Sequence changes in a nanobody against a Pseudomonas transcriptional regulator

Target, a Pseudomonas transcriptional regulator (possibly a single domain of it): MNGDDSPIEFRDREHISLFLSGSLEGGSIDDAAEAFGVVIRAYGVDKMARESRLSVEHLARSFGDRGDPDLSTVLAVMKVLDILLTTRVKDEREDD

Starting binder, a 112-residue nanobody: EVQLVESGGGLVQAGGSLRLSCVASGITISSSAMAWYRQPPGNERDWVATIFKRITVYADSVKGRFTVSRDNAKNTLYLQMNSLEPEDTATYYCWDLRRRIWGQGTLVTVSS

The two are predicted to dock like this:
Amino acid sequence: MNGDDSPIEFRDREHISLFLSGSLEGGSIDDAAEAFGVVIRAYGVDKMARESRLSVEHLARSFGDRGDPDLSTVLAVMKVLDILLTTRVKDEREDD
Amino acid sequence: EVQLVESGGGLVQAGGSLRLSCVASGITISSSAMAWYRQPPGNERDWVATIFKRITVYADSVKGRFTVSRDNAKNTLYLQMNSLEPEDTATYYCWDLRRRIWGQGTLVTVSS
Repeated sequence: MNGDDSPIEFRDREHISLFLSGSLEGGSIDDAAEAFGVVIRAYGVDKMARESRLSVEHLARSFGDRGDPDLSTVLAVMKVLDILLTTRVKDEREDD
Repeated sequence: EVQLVESGGGLVQAGGSLRLSCVASGITISSSAMAWYRQPPGNERDWVATIFKRITVYADSVKGRFTVSRDNAKNTLYLQMNSLEPEDTATYYCWDLRRRIWGQGTLVTVSS
């Protein structure tokens, strides 16, 4: 019932993008890595591993509690998710 | 076994406020990615908000009016809804993103 009747727990790529952006803007590497981990589990860990050409073990280390993924790992995951990395200038009211 | 129980729904007039609760058992809310969804009558379930640790994200339609929060001691997720509009009428569900589990929902009716 639950998983079958629901859209992917992230409704679409926009929801994923908003969630990951929020995690990156939060400033905590641990929180950001774990937020990516949430998305990877929703996508399917084995599917992500195959499509990103990363091992399940590497994904678990990089995006688990206290994970510290390198940039290439983050970009590989984002490429599979079909989302882009961009930058913007932070304004004063967006401080943590 | 994981269970999510929503409560706090009811009838409220437009412009009013209501706070929904989602009590969890079998999981620790403070370390979980949790979401609120709503299903308007006769429509599909819509995403409302997501919380994970210090990260909160809101749908555009509720940003500035709704606030998601947690009480870790009570293992409870909250949705504070302010400036309610008739379009907010829906059954509201909490959702555990990792375990893909819904609660039974709580009905909110906003009258004009």

The site is mostly helical, with hydrophobic target residues L18, F19, A35 and V38 among the polar H15, D31, E34 and R41, and a loop contributing E9 and F10. The binder meets it with CDR2, CDR3, A33 of CDR1, and framework residues Y37 and W47. Numbering is sequential along each chain and follows no antibody scheme.

None of these binders has been made or tested; all structures and binding effects are predicted. Each variant is built on and compared with the incumbent, the best design so far.

The first variant is K53N/I101L. Binder K53, in CDR2, lies against target D31 and forms salt bridges with D31 and E34, while I101 in CDR3 has no steady contact. Our calculations indicate that the pair disfavors complex formation. No reliable pose emerges. Losing a positive charge beside the two acids is a plausible cause, though the changes are not separated.

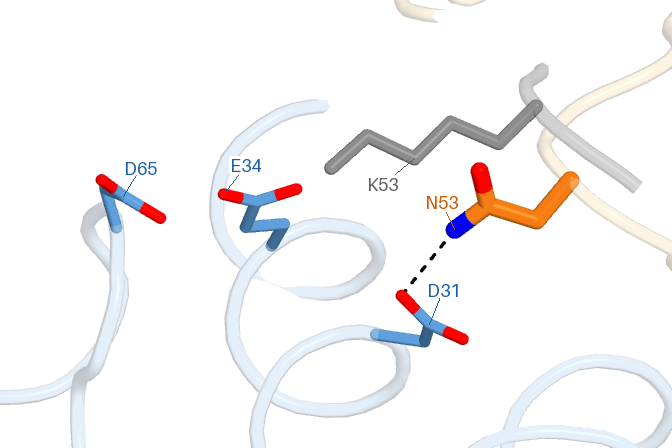
K53N near target D31 and E34, with the old side chain in gray, the new one in orange and target residues in blue. Dashes in these pictures mark polar contacts in a single prediction; the text follows the consensus of the predictions, so the two can differ.

In V57Y/R98K, the old CDR2 valine rests on target L18 and F19, and the old CDR3 arginine sits close to the like charge of target R41. The predicted binding call is weakened relative to the incumbent. The model cannot place this binder with confidence. Lysine keeps the positive charge and tyrosine adds bulk, but neither can be singled out.

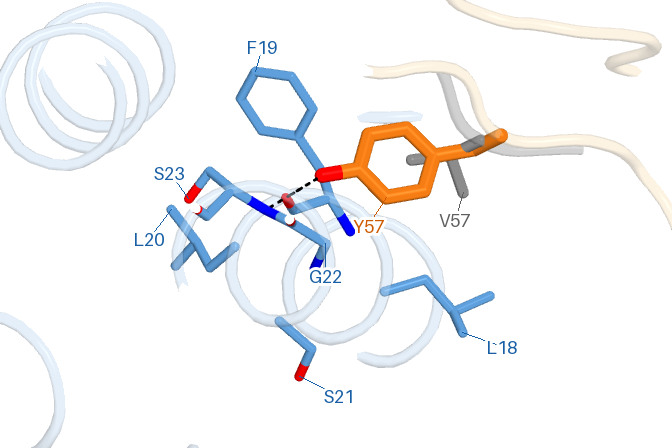
V57Y with target L18, F19 and their neighbors.

Next is F52Y/L97P. Binder F52 in CDR2 packs against target F19, E34, A35 and V38, and L97 in CDR3 against target F10. The computed affinity trails that of the incumbent, and the pose is uncertain. A hydroxyl may be costly in a largely nonpolar patch, or proline may distort CDR3.

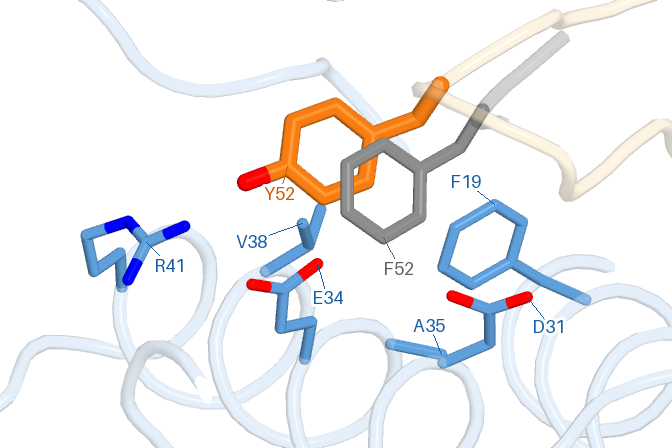
F52Y with target F19, E34, A35 and V38.

T50V/R98K changes a CDR2 threonine that hydrogen-bonds to target H15 and touches F19, along with the arginine near target R41. The modelled binding verdict is worsened, with no dependable pose. Valine has threonine's shape but cannot make its hydrogen bond. However, R98K has now appeared in two losing variants and could contribute to both.

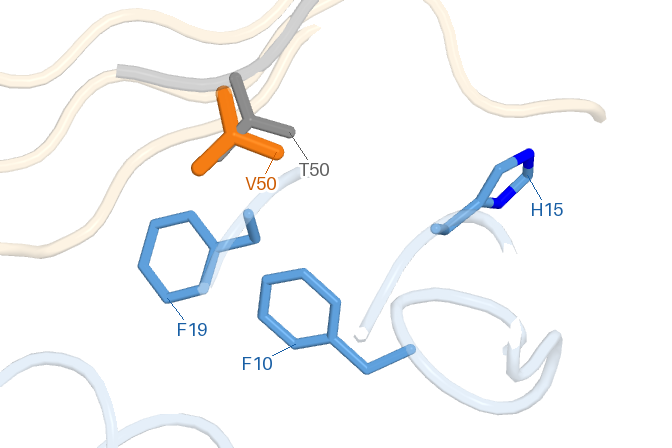
T50V with target F10, H15 and F19.

R98N alone replaces the binder arginine facing target R41. In the model, it renders the binder stickier toward the target. N98 packs on V38 and R41 and hydrogen-bonds to both R41 and the V38 backbone. The likely gain is that a short, neutral amide removes repulsion while supplying hydrogen bonds. R98N is carried forward as the incumbent.

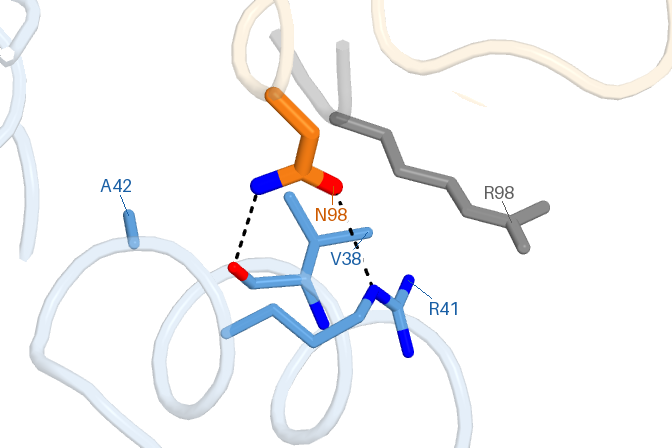
R98N with target V38, R41 and A42.

L97Y/R100Y puts two aromatic rings into CDR3. In the incumbent, L97 touches target F10 and V38, and R100, which paired with target E9 at the start, has no steady partner. On the matter of these tyrosines, predicted binding suffers. Y97 contacts E9, F10 and V38, while Y100 lies on P7 and R41 and hydrogen-bonds to the R41 backbone. Binder N98, however, loses its hydrogen bonds, which suggests that the new contacts displace more useful ones.

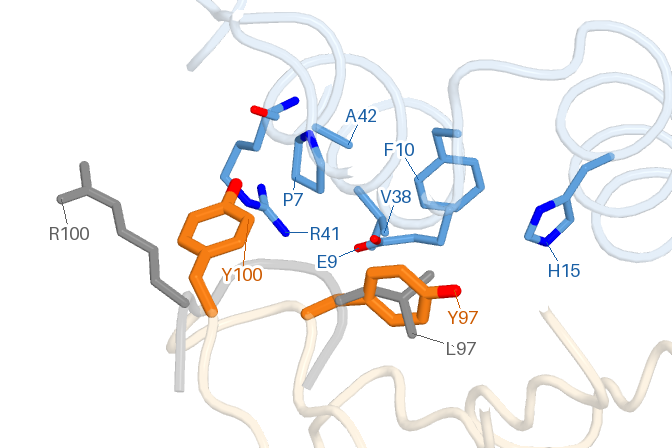
L97Y/R100Y near target E9, F10, V38 and R41, with the old binder laid onto the new pose.

F52L/K53Y alters adjacent CDR2 residues: the ring on target F19, E34, A35 and V38, and the lysine paired with target D31 and E34. Our calculations indicate that it strongly disfavors complex formation. No credible pose is found. Aromatic packing and salt bridges are given up together, so their shares of the loss are unknown.

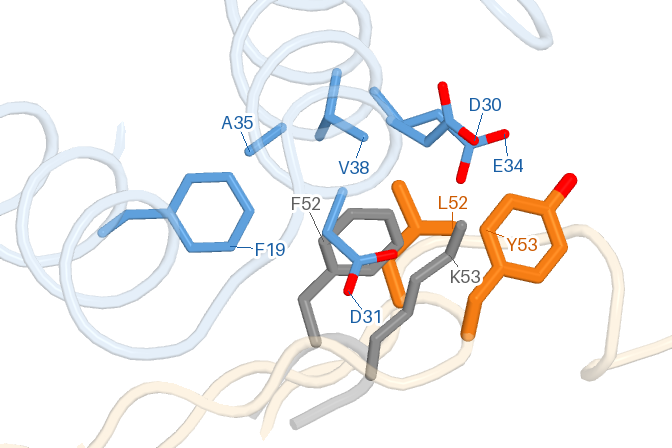
F52L/K53Y with target F19, D31, E34, A35 and V38.

L97A trims the CDR3 leucine that touches target F10 and V38. The predicted binding call is greatly weakened, and the model settles on no clear pose. A methyl group probably cannot reach these hydrophobic partners. With proline and tyrosine also in losing variants, leucine's size and shape appear to suit this spot.

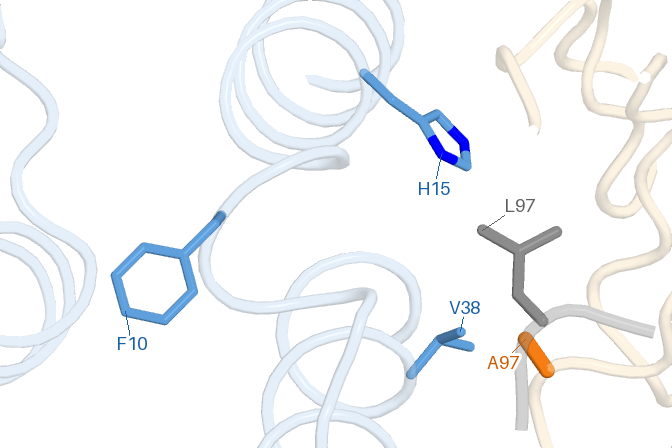
L97A with target F10, H15 and V38.

F52K puts a positive charge in place of the binder ring that covers target F19, E34, A35 and V38. The computed affinity falls far below that of the incumbent, without a trustworthy pose. Although E34 offers an opposite charge, the rest of the patch is nonpolar and probably prefers a broad hydrophobic face.

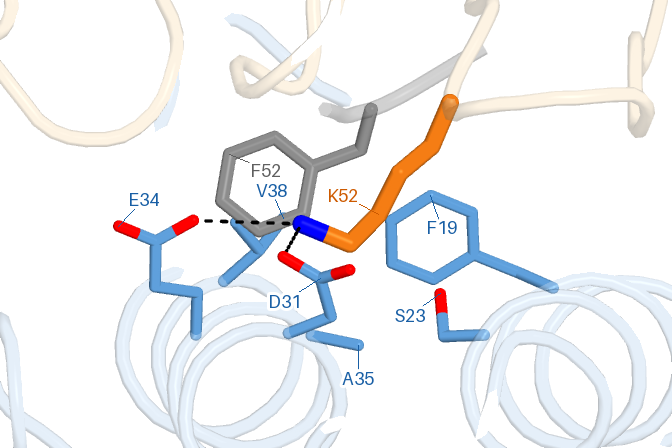
F52K with target F19, E34, A35 and V38.

In I55V/N98D, the old CDR2 isoleucine lies over target G22 and S23, and the old asparagine hydrogen-bonds to target R41 and the V38 backbone. The modelled binding verdict is worsened. The pose shifts, V55 touches only S23, and D98 forms a salt bridge with R41 but leaves V38. Unlike an amide, aspartate cannot donate a hydrogen bond to a backbone carbonyl. That may matter, as may valine's shorter reach.

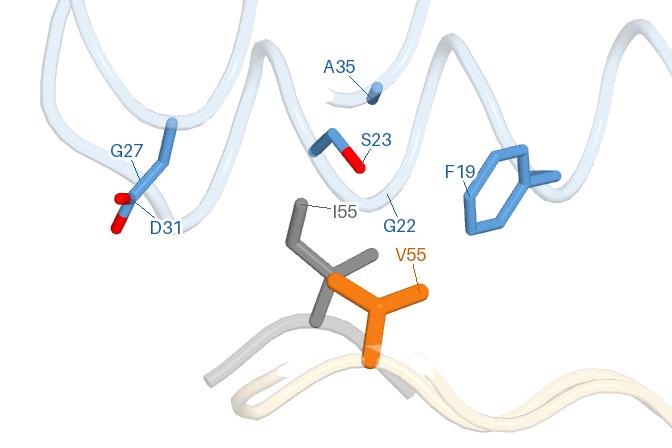
I55V with target F19, G22 and S23.

W95L/R100P changes two CDR3 residues: W95 rests on target P7, and R100 has no steady contact. In the model, the pair makes the binder stickier toward the target. L95 has no lasting partner, P100 packs on target I8, and binder L97 gains contact with target H15. Proline may stiffen the loop, or the smaller L95 may let it settle differently; neither change is isolated. Both join R98N in the new incumbent.

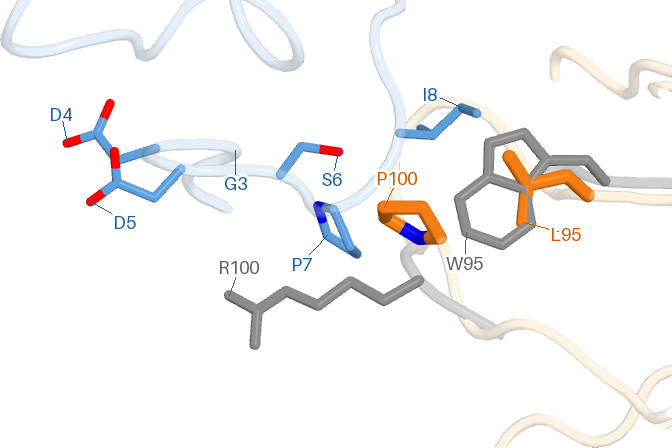
W95L/R100P with target residues G3 through I8.

F52V substitutes a small, branched side chain for the binder ring on target F19, E34, A35 and V38. On the matter of this change, predicted binding suffers badly. The pose is unresolved. Valine is hydrophobic but probably too short to span the patch, and the losses involving leucine, lysine and tyrosine likewise fit a preference for a plain aromatic ring.

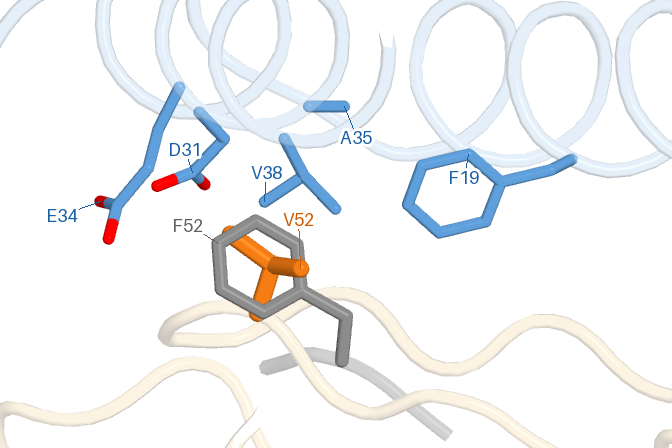
F52V with target F19, E34, A35 and V38.

N98R/R99N swaps two CDR3 neighbors. N98 hydrogen-bonds to target R41 and the V38 backbone, while R99 has no steady contact. Our calculations indicate that the swap disfavors complex formation. R98 still packs on V38 and R41, and its backbone hydrogen-bonds to R41, but the bond to V38 is gone and N99 only grazes R41. The amide seems useful specifically at 98, where arginine also brings back a like charge.

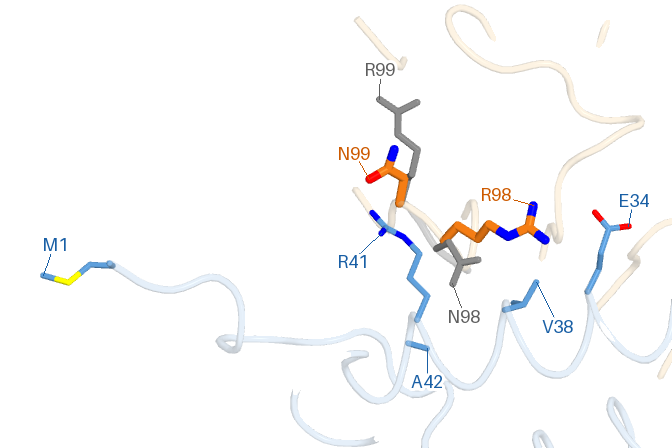
N98R/R99N with target V38, R41 and A42.

T50G/V57Y removes the CDR2 side chain that hydrogen-bonds to target H15 and touches F19, and enlarges the one on target L18 and F19. The predicted binding call is about unchanged. G50 makes no steady contact, while Y57 packs on H15, L18 and F19 and hydrogen-bonds to H15. Binder W47 loses its own bond to H15, and binder D46 comes near the like-charged target D12. Tyrosine seems to take over the role of T50, perhaps using room that was unavailable in V57Y/R98K. The incumbent stays.

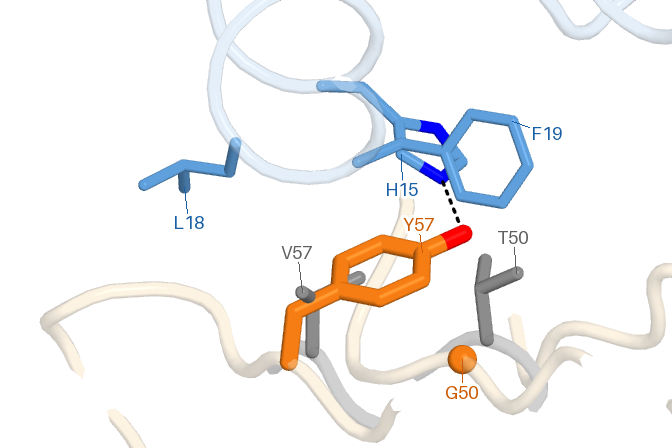
T50G/V57Y with target H15, L18 and F19.

K53R exchanges the binder lysine that pairs with target D31 and E34. The computed affinity roughly equals that of the incumbent. R53 keeps both salt bridges, and binder R54 gains a hydrogen bond to target S28. Either long cation appears to serve here, and the change is not kept.

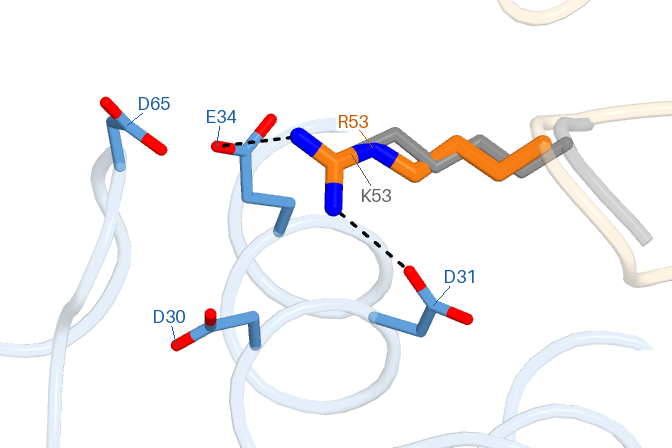
K53R with target D30, D31 and E34.

R54S shortens a CDR2 arginine that forms a salt bridge with target D31. The modelled binding verdict is essentially steady. S54 hydrogen-bonds to D31 instead, so a charge at 54 seems dispensable, perhaps because binder K53 already pairs with that acid. The incumbent remains.

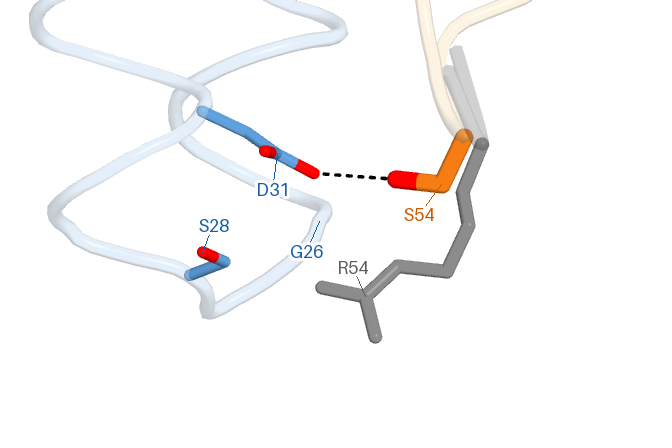
R54S with target G26, S28 and D31.

The best design overall carries W95L/R98N/R100P, all in CDR3. It is predicted to bind far better than the starting design, with moderate confidence in the modelled interface.

Final binder: EVQLVESGGGLVQAGGSLRLSCVASGITISSSAMAWYRQPPGNERDWVATIFKRITVYADSVKGRFTVSRDNAKNTLYLQMNSLEPEDTATYYCLDLNRPIWGQGTLVTVSS

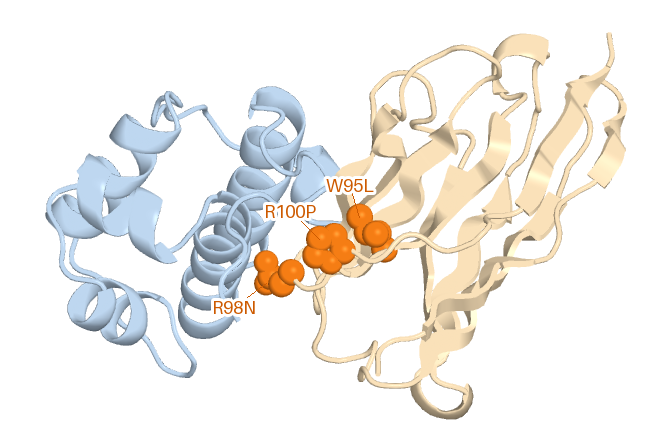
The final complex, with the target in pale blue, the binder in pale orange and side chains that differ from the start as orange spheres.

Against this target, the predictions favor phenylalanine at binder position 52 over target F19, A35 and V38, and leucine at 97 against target F10 and H15. They favor lysine or arginine at 53 for target D31 and E34, and a neutral amide at 98 for target R41 and the V38 backbone. Leucine at 95 and proline at 100 are favored as a pair. Binder W47, T50, I55 and V57 cover the target surface from H15 to S23, where a hydrogen-bond partner for H15 seems worth keeping, whether T50 or Y57 paired with G50. Position 54 accepts either arginine or serine.

The clearest things to avoid, by these predictions, are a small or charged residue at 52 and alanine at 97. Variants with a charge of either sign at 98, a neutral residue at 53, or tyrosines at 97 and 100 also fare worse, though that evidence comes mostly from paired changes.